Nanobody design against an Amycolatopsis winged helix-turn-helix domain-containing protein

Target sequence: MTDVIERTPSQEPVVRVQGLEMNLRTGKVRLRGEAVHLTPTEFRLLRMLMLNPNRVSPGWLLERALGGDSRKVRFYVGRLRRKLGDRHHVLIRTAHGAGYRLAGRTASP

Starting nanobody, numbered sequentially along the chain: QVQLVESGGGLVQAGGSLRLSCAASGYTISNMSFGWYRQAPGKERELVAGILDTGSITYYADSVKGRFTISRDNAKNTVYLQMNSLKPEDTAVYYCAAVDSRGGGGSYWGQGTQVTVSS

Every structure and change in binding described here was predicted by computation, not measured.

Round 1. Tyr59Phe, in CDR2, left the nanobody a stronger predicted binder than the starting design. Both rings lay against target Trp60 and Arg64, so the contacts did not explain the gain, although the hydroxyl was apparently dispensable. This variant became the reference, the best design so far and the basis for further substitutions.

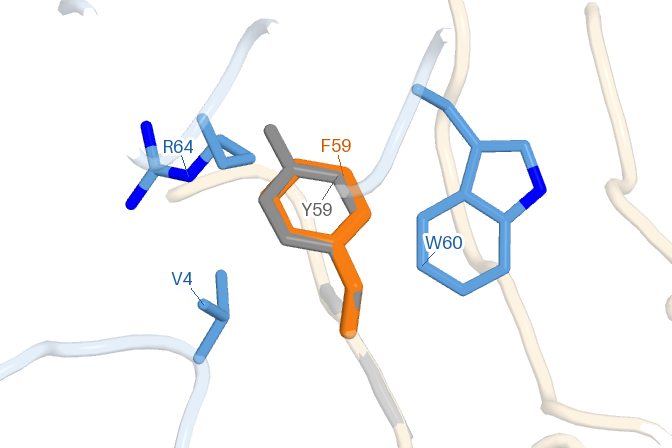
Tyr59Phe near target Val4, Trp60 and Arg64, with the old binder laid onto the new pose (old side chain gray, new orange, target residues blue). Throughout, dashed lines are the polar contacts of just the one model drawn; the text counts only contacts that most of the models share.

Round 2. With Phe59Trp, the binder was predicted to hold the target about as tightly as the reference. The indole kept no consistent contact, whereas phenylalanine had rested on target Trp60 and Arg64. Why that loss cost so little was unclear, and Phe59 stayed.

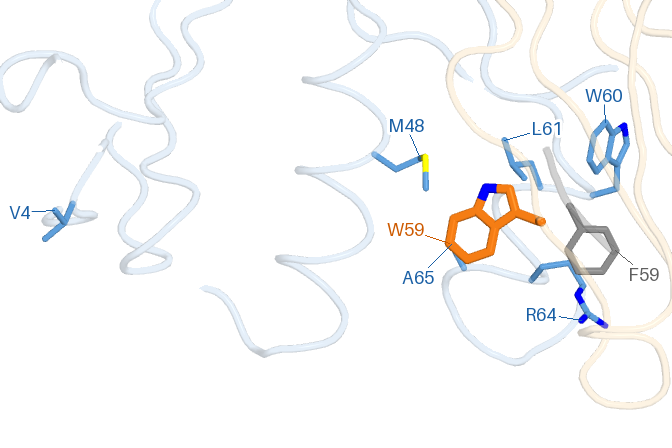
Phe59Trp with target Val4, Met48, Trp60, Leu61 and Arg64.

Round 3. Introducing Gly50Phe in CDR2 sharply lowered predicted binding. Glycine had only grazed target Trp60, and the variant could not be placed reliably on the target. There was probably no room for a ring where there had been no side chain, and Gly50 was kept.

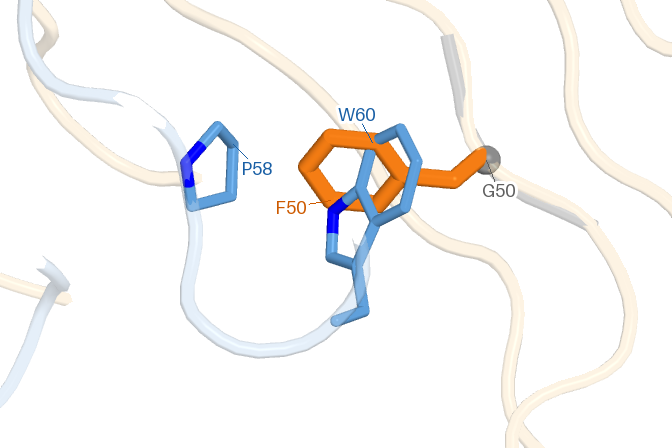
Gly50Phe laid onto the earlier design's pose, beside target Pro58 and Trp60.

Round 4. Against the reference, Val99Asp and Ser101Pro in CDR3 were predicted to make a far poorer binder. Val99 had touched target Val56 and Ala98, while Ser101 had shared a backbone hydrogen bond with target Val56. No dependable complex emerged. A charge in a nonpolar patch or proline's constraint on the backbone could have been responsible, and both were dropped.

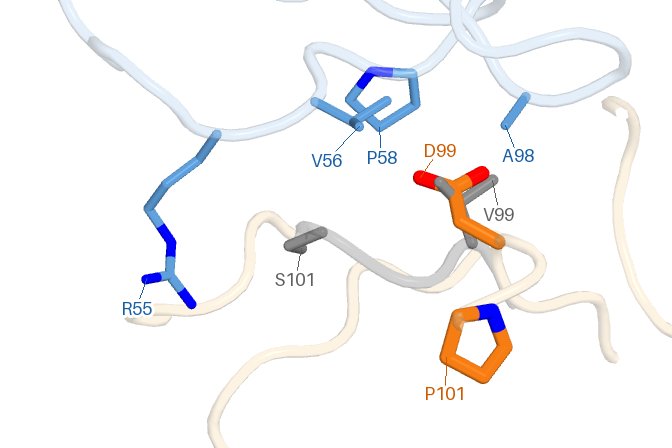
Val99Asp and Ser101Pro laid onto the earlier design's pose, with target Arg55, Val56, Pro58 and Ala98.

Round 5. Modelled binding by the Asp53Pro variant trailed that of the reference by a wide margin. The substitution removed a CDR2 salt bridge to target Arg55 and left the binding mode uncertain. Proline may also have distorted the loop, so the result did not show that the charge was needed.

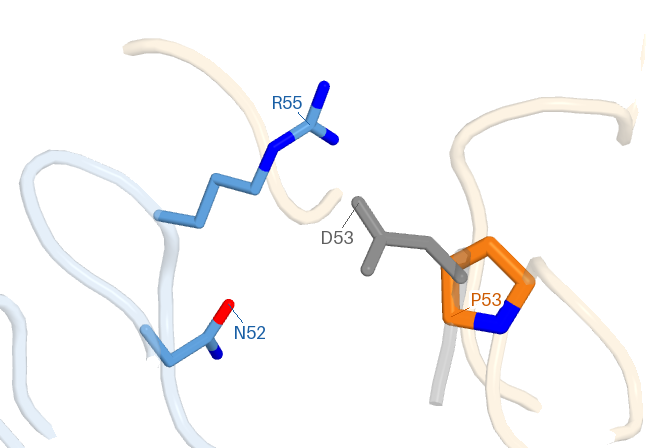
Asp53Pro beside target Asn52 and Arg55.

Round 6. Leu52Trp, also in CDR2, left the nanobody a much weaker predicted binder. Leucine had nestled among target Pro58, Trp60 and Leu61, and the variant had no convincing placement. The rigid indole was plausibly too large for this hydrophobic site, and the reference stood.

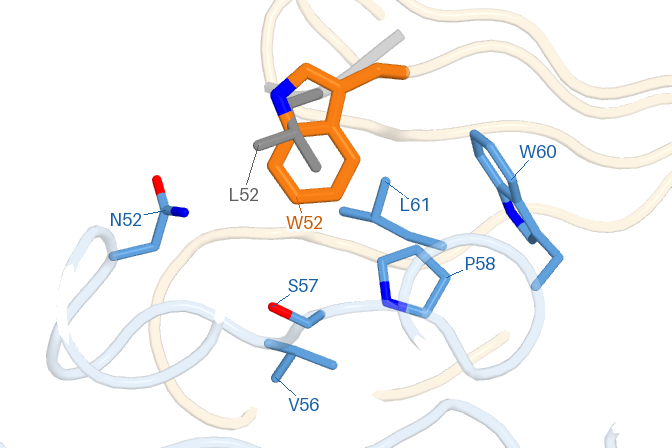
Leu52Trp among target Asn52, Pro58, Trp60 and Leu61.

Round 7. With Ile57Val in CDR2 and Ser101Glu in CDR3, the binder was expected to hold the target far more loosely. Ile57 had leaned on target Leu61, and Ser101 had bonded to the backbone of target Val56. Without a trustworthy structure, lost packing could not be told apart from a poorly accommodated glutamate. Neither substitution was retained.

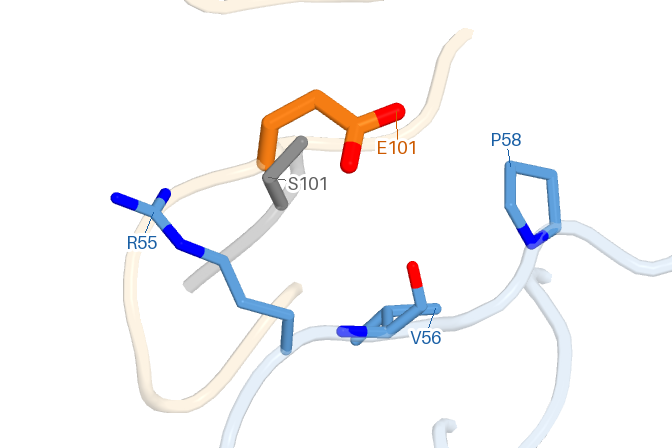
Ser101Glu with target Arg55, Val56 and Pro58.

Round 8. Introducing Ile51Val and Asp53His in CDR2 raised predicted binding, and the pair entered the reference. Binder position 51 only brushed target Trp60 before and after. His53 lay against target Arg55 in place of the salt bridge, perhaps because an imidazole can stack on the flat guanidinium group. The gain came even though binder Arg102 now sat near the like charge of Arg55 and binder Leu52 lost contact with Trp60. This round alone could credit neither substitution.

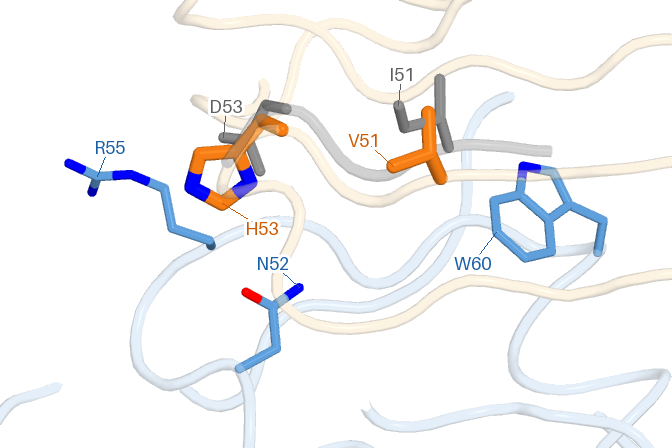
Asp53His and Ile51Val with target Asn52, Arg55 and Trp60.

Round 9. Against the reference, Phe59Ile with Ser101Leu was predicted to give a much poorer binder. Ile59 still met target Trp60 and Arg64 but not Asp3, which phenylalanine had reached. Leu101 kept the backbone bond to target Val56 and added contact with target Pro58. The binder shifted: its Leu52 traded Pro58 for Trp60, its His53 left target Arg55, and its Thr58 gained a backbone hydrogen bond to Arg64. The new arrangement presumably fitted less well, and the pair was set aside.

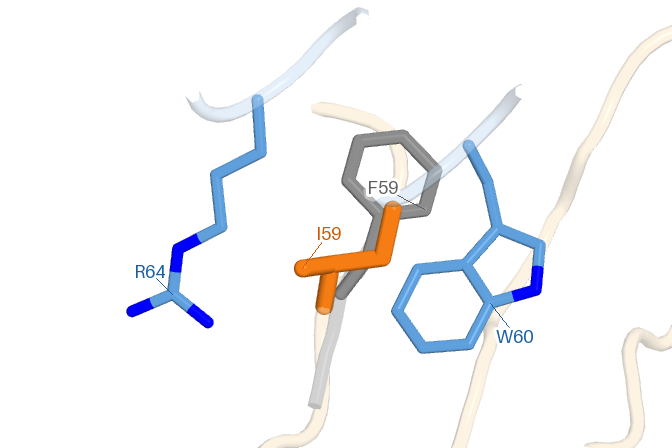
Phe59Ile near target Trp60 and Arg64, with the old binder laid onto the new pose.

Round 10. Computed binding by the variant carrying Leu52Ile in CDR2 and Gly104Ala in CDR3 surpassed that of the reference. Ile52 rested on target Trp60, whereas leucine had been against target Asn52 and Pro58. Ala104 skimmed target Thr94, Ala95 and His96, where glycine had made no lasting contact. Binder Gly106 gained a backbone hydrogen bond with His96, and binder Arg102 settled against target Arg55. Isoleucine's branching may have fitted better, or alanine may have steadied the loop. Both were carried forward.

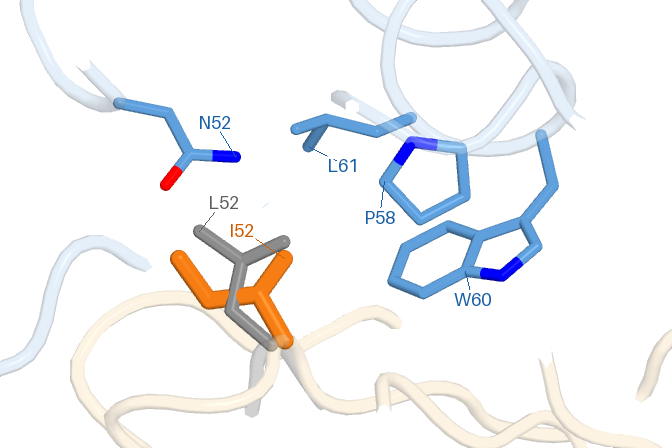
Leu52Ile among target Asn52, Pro58, Trp60 and Leu61.

Round 11. Ser101Gly and Gly105Thr, both in CDR3, left the nanobody a weaker predicted binder. Gly101 preserved the backbone bond to target Val56 but lost serine's packing against target Arg55. Thr105 lightly touched only target His96, where glycine had also grazed Ala95 and Ala98. Binder Asn31 gained a hydrogen bond to Arg55, but reduced packing or a looser loop may have outweighed it. The reference was unchanged.

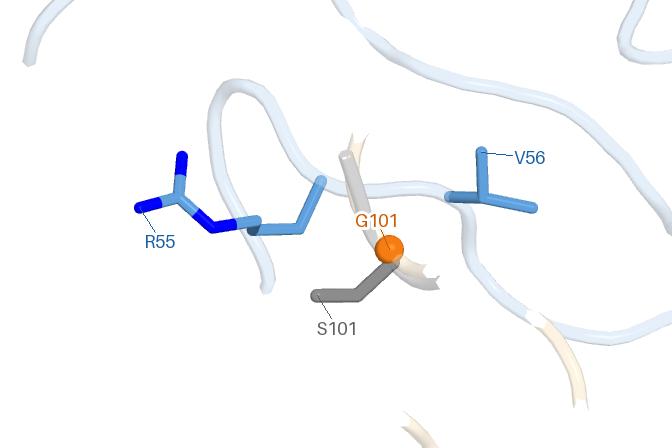
Ser101Gly beside target Arg55 and Val56.

Round 12. With Thr58Ala in CDR2, the binder was predicted to hold the target much as the reference did. The hydrogen bond to target Ile5 survived, as suited a bond between two backbones. Binder Ile70 gained a backbone hydrogen bond to target Arg7, while binder Ile57 lost contact with target Glu6. The threonine side chain seemed to matter little, but it remained.

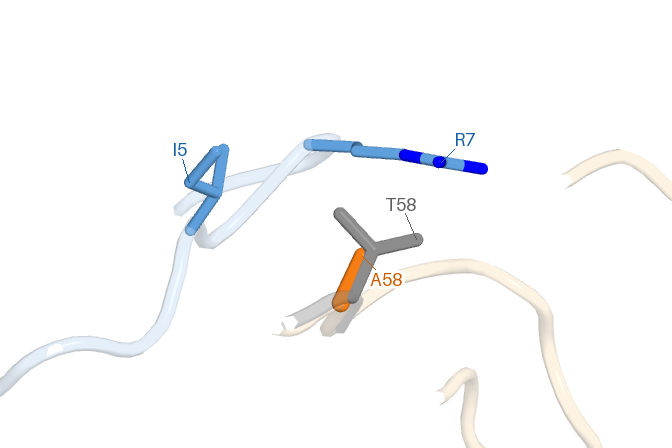
Thr58Ala with target Ile5 and Arg7.

Round 13. Introducing Gly50Leu and Thr58Ser greatly lowered predicted binding. Gly50 had sat just within reach of target Trp60 and Thr58 had paired with the backbone of target Ile5, but the variant yielded no credible complex and was discarded. Crowding at position 50 was the likelier cause, given rounds 3 and 12, although neither substitution was tested alone.

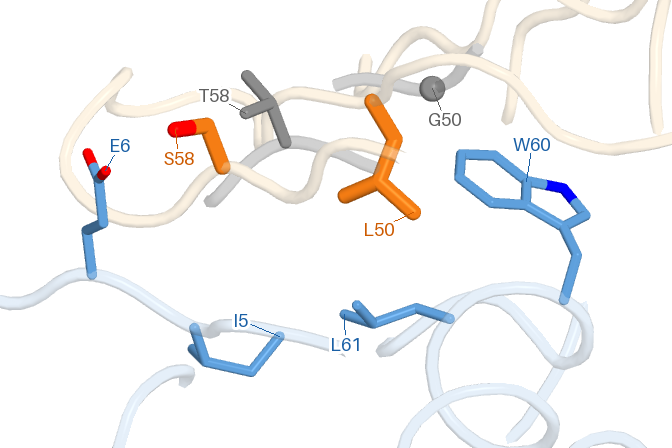
Thr58Ser and Gly50Leu with target Ile5, Glu6, Trp60 and Leu61.

Round 14. Against the reference, Ile52Tyr with Arg102Glu was predicted to make a far poorer binder. Tyr52 exchanged target Trp60 for Asn52, Pro58 and Leu61, hydrogen bonding to Asn52, and Glu102 turned a like-charge approach to target Arg55 into a salt bridge. However, the binder moved: its Ser56 lost a backbone bond to target Arg7, and its Ile57 left target Val4 and Glu6 for Leu61. New CDR3 contacts with target Ala98 and Arg101 apparently could not offset these losses along the target's N-terminal segment, and neither substitution was kept.

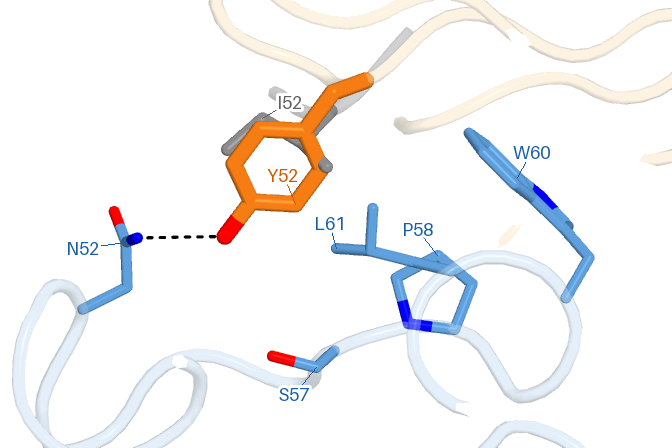
Ile52Tyr among target Asn52, Pro58, Trp60 and Leu61.

Round 15. Predicted binding by the His53Asp variant fell far behind that of the reference. The reversion restored the salt bridge to target Arg55, but the binder shifted, again giving up target Val4, Glu6 and Arg7 as its Ile57 moved to Leu61. This single substitution isolated the value of His53 in the current design. Histidine stayed, and it probably favored an orientation that engaged the N-terminal segment.

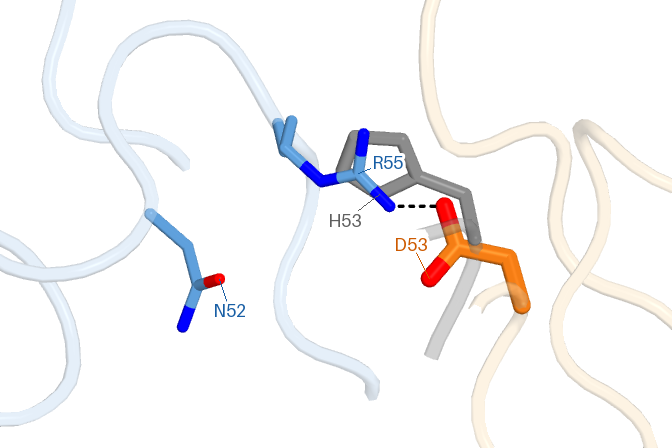
His53Asp beside target Asn52 and Arg55.

Round 16. Ser101Tyr and Arg102Trp left the nanobody a much weaker predicted binder. Both original residues had lain against target Arg55, with Ser101 also bonded to the backbone of target Val56. The variant's position could not be established. Two adjacent aromatic rings may have overcrowded this part of CDR3, and the reference held.

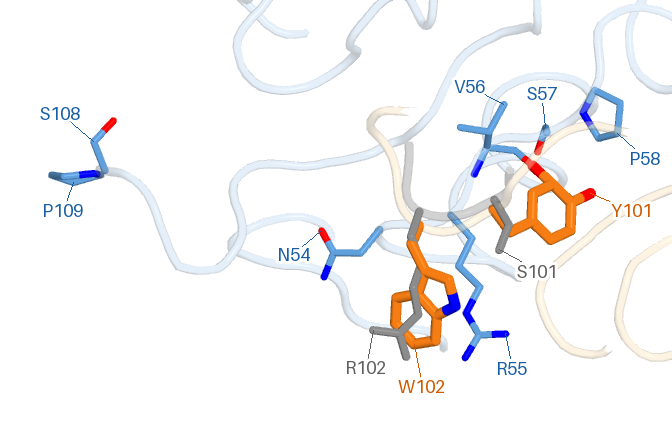
Ser101Tyr and Arg102Trp with target Asn54, Arg55, Val56, Pro58 and Pro109.

Round 17. With Ile57Thr in CDR2 and Asp100Glu in CDR3, the binder was expected to hold the target much more loosely. Thr57 gave up isoleucine's packing against target Val4 and Glu6 and merely grazed Trp60, Leu61 and Arg64, while either acid at position 100 only brushed target Val56. Binder Ser56, Tyr60 and Gly106 lost their respective contacts with target Arg7, Ile5 and His96, though new hydrogen bonds formed to target Arg55 and Arg101. The smaller, polar residue at 57 was the more plausible cause, but it was not isolated. Both substitutions were rejected.

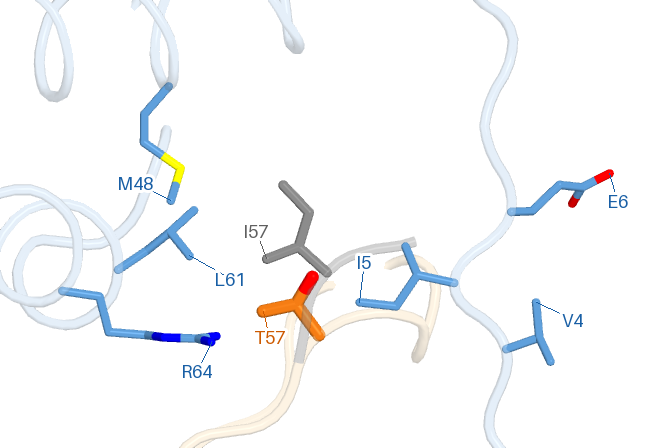
Ile57Thr with target Val4, Ile5, Glu6, Leu61 and Arg64.

The best design was the one from round 10, carrying Ile51Val, Leu52Ile, Asp53His, Tyr59Phe and Gly104Ala. Its predicted binding was far better than that of the starting nanobody, and its interface was modelled with confidence.

Final sequence: QVQLVESGGGLVQAGGSLRLSCAASGYTISNMSFGWYRQAPGKERELVAGVIHTGSITFYADSVKGRFTISRDNAKNTVYLQMNSLKPEDTAVYYCAAVDSRGAGGSYWGQGTQVTVSS

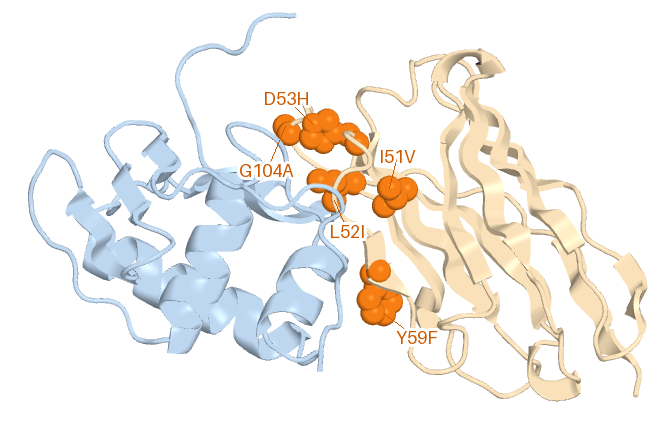
The whole final complex, with the target pale blue, the binder pale orange and the side chains that differ from the start as orange spheres.

The predictions favored a binder that laid CDR2 along the target's N-terminal segment. Binder Ser56 and Thr58 paired with the backbone of target Arg7 and Ile5, supported by hydrophobic Ile57 on target Val4 and Glu6 and by framework Tyr60 on Ile5. Around target Trp60, they favored nonpolar side chains: framework Leu47, a branched aliphatic residue at 52, and phenylalanine at 59, where tryptophan did about as well. Facing target Arg55, histidine at 53 was preferred to aspartate.

In CDR3, the favored arrangement had nonpolar Val99 against target Pro58 and Ala98, a small serine at 101 bonded to the backbone of target Val56, and Gly106 bonded to that of target His96. Every replacement of Ser101 fared worse, although each came with a second substitution.

The predictions argued against bulk at binder position 50, large aromatic rings at 52, proline at 53 and, less certainly, a smaller residue at 57. Salt bridges to target Arg55 were a poor trade when they came with lost backbone pairing and packing along the target's N-terminal segment.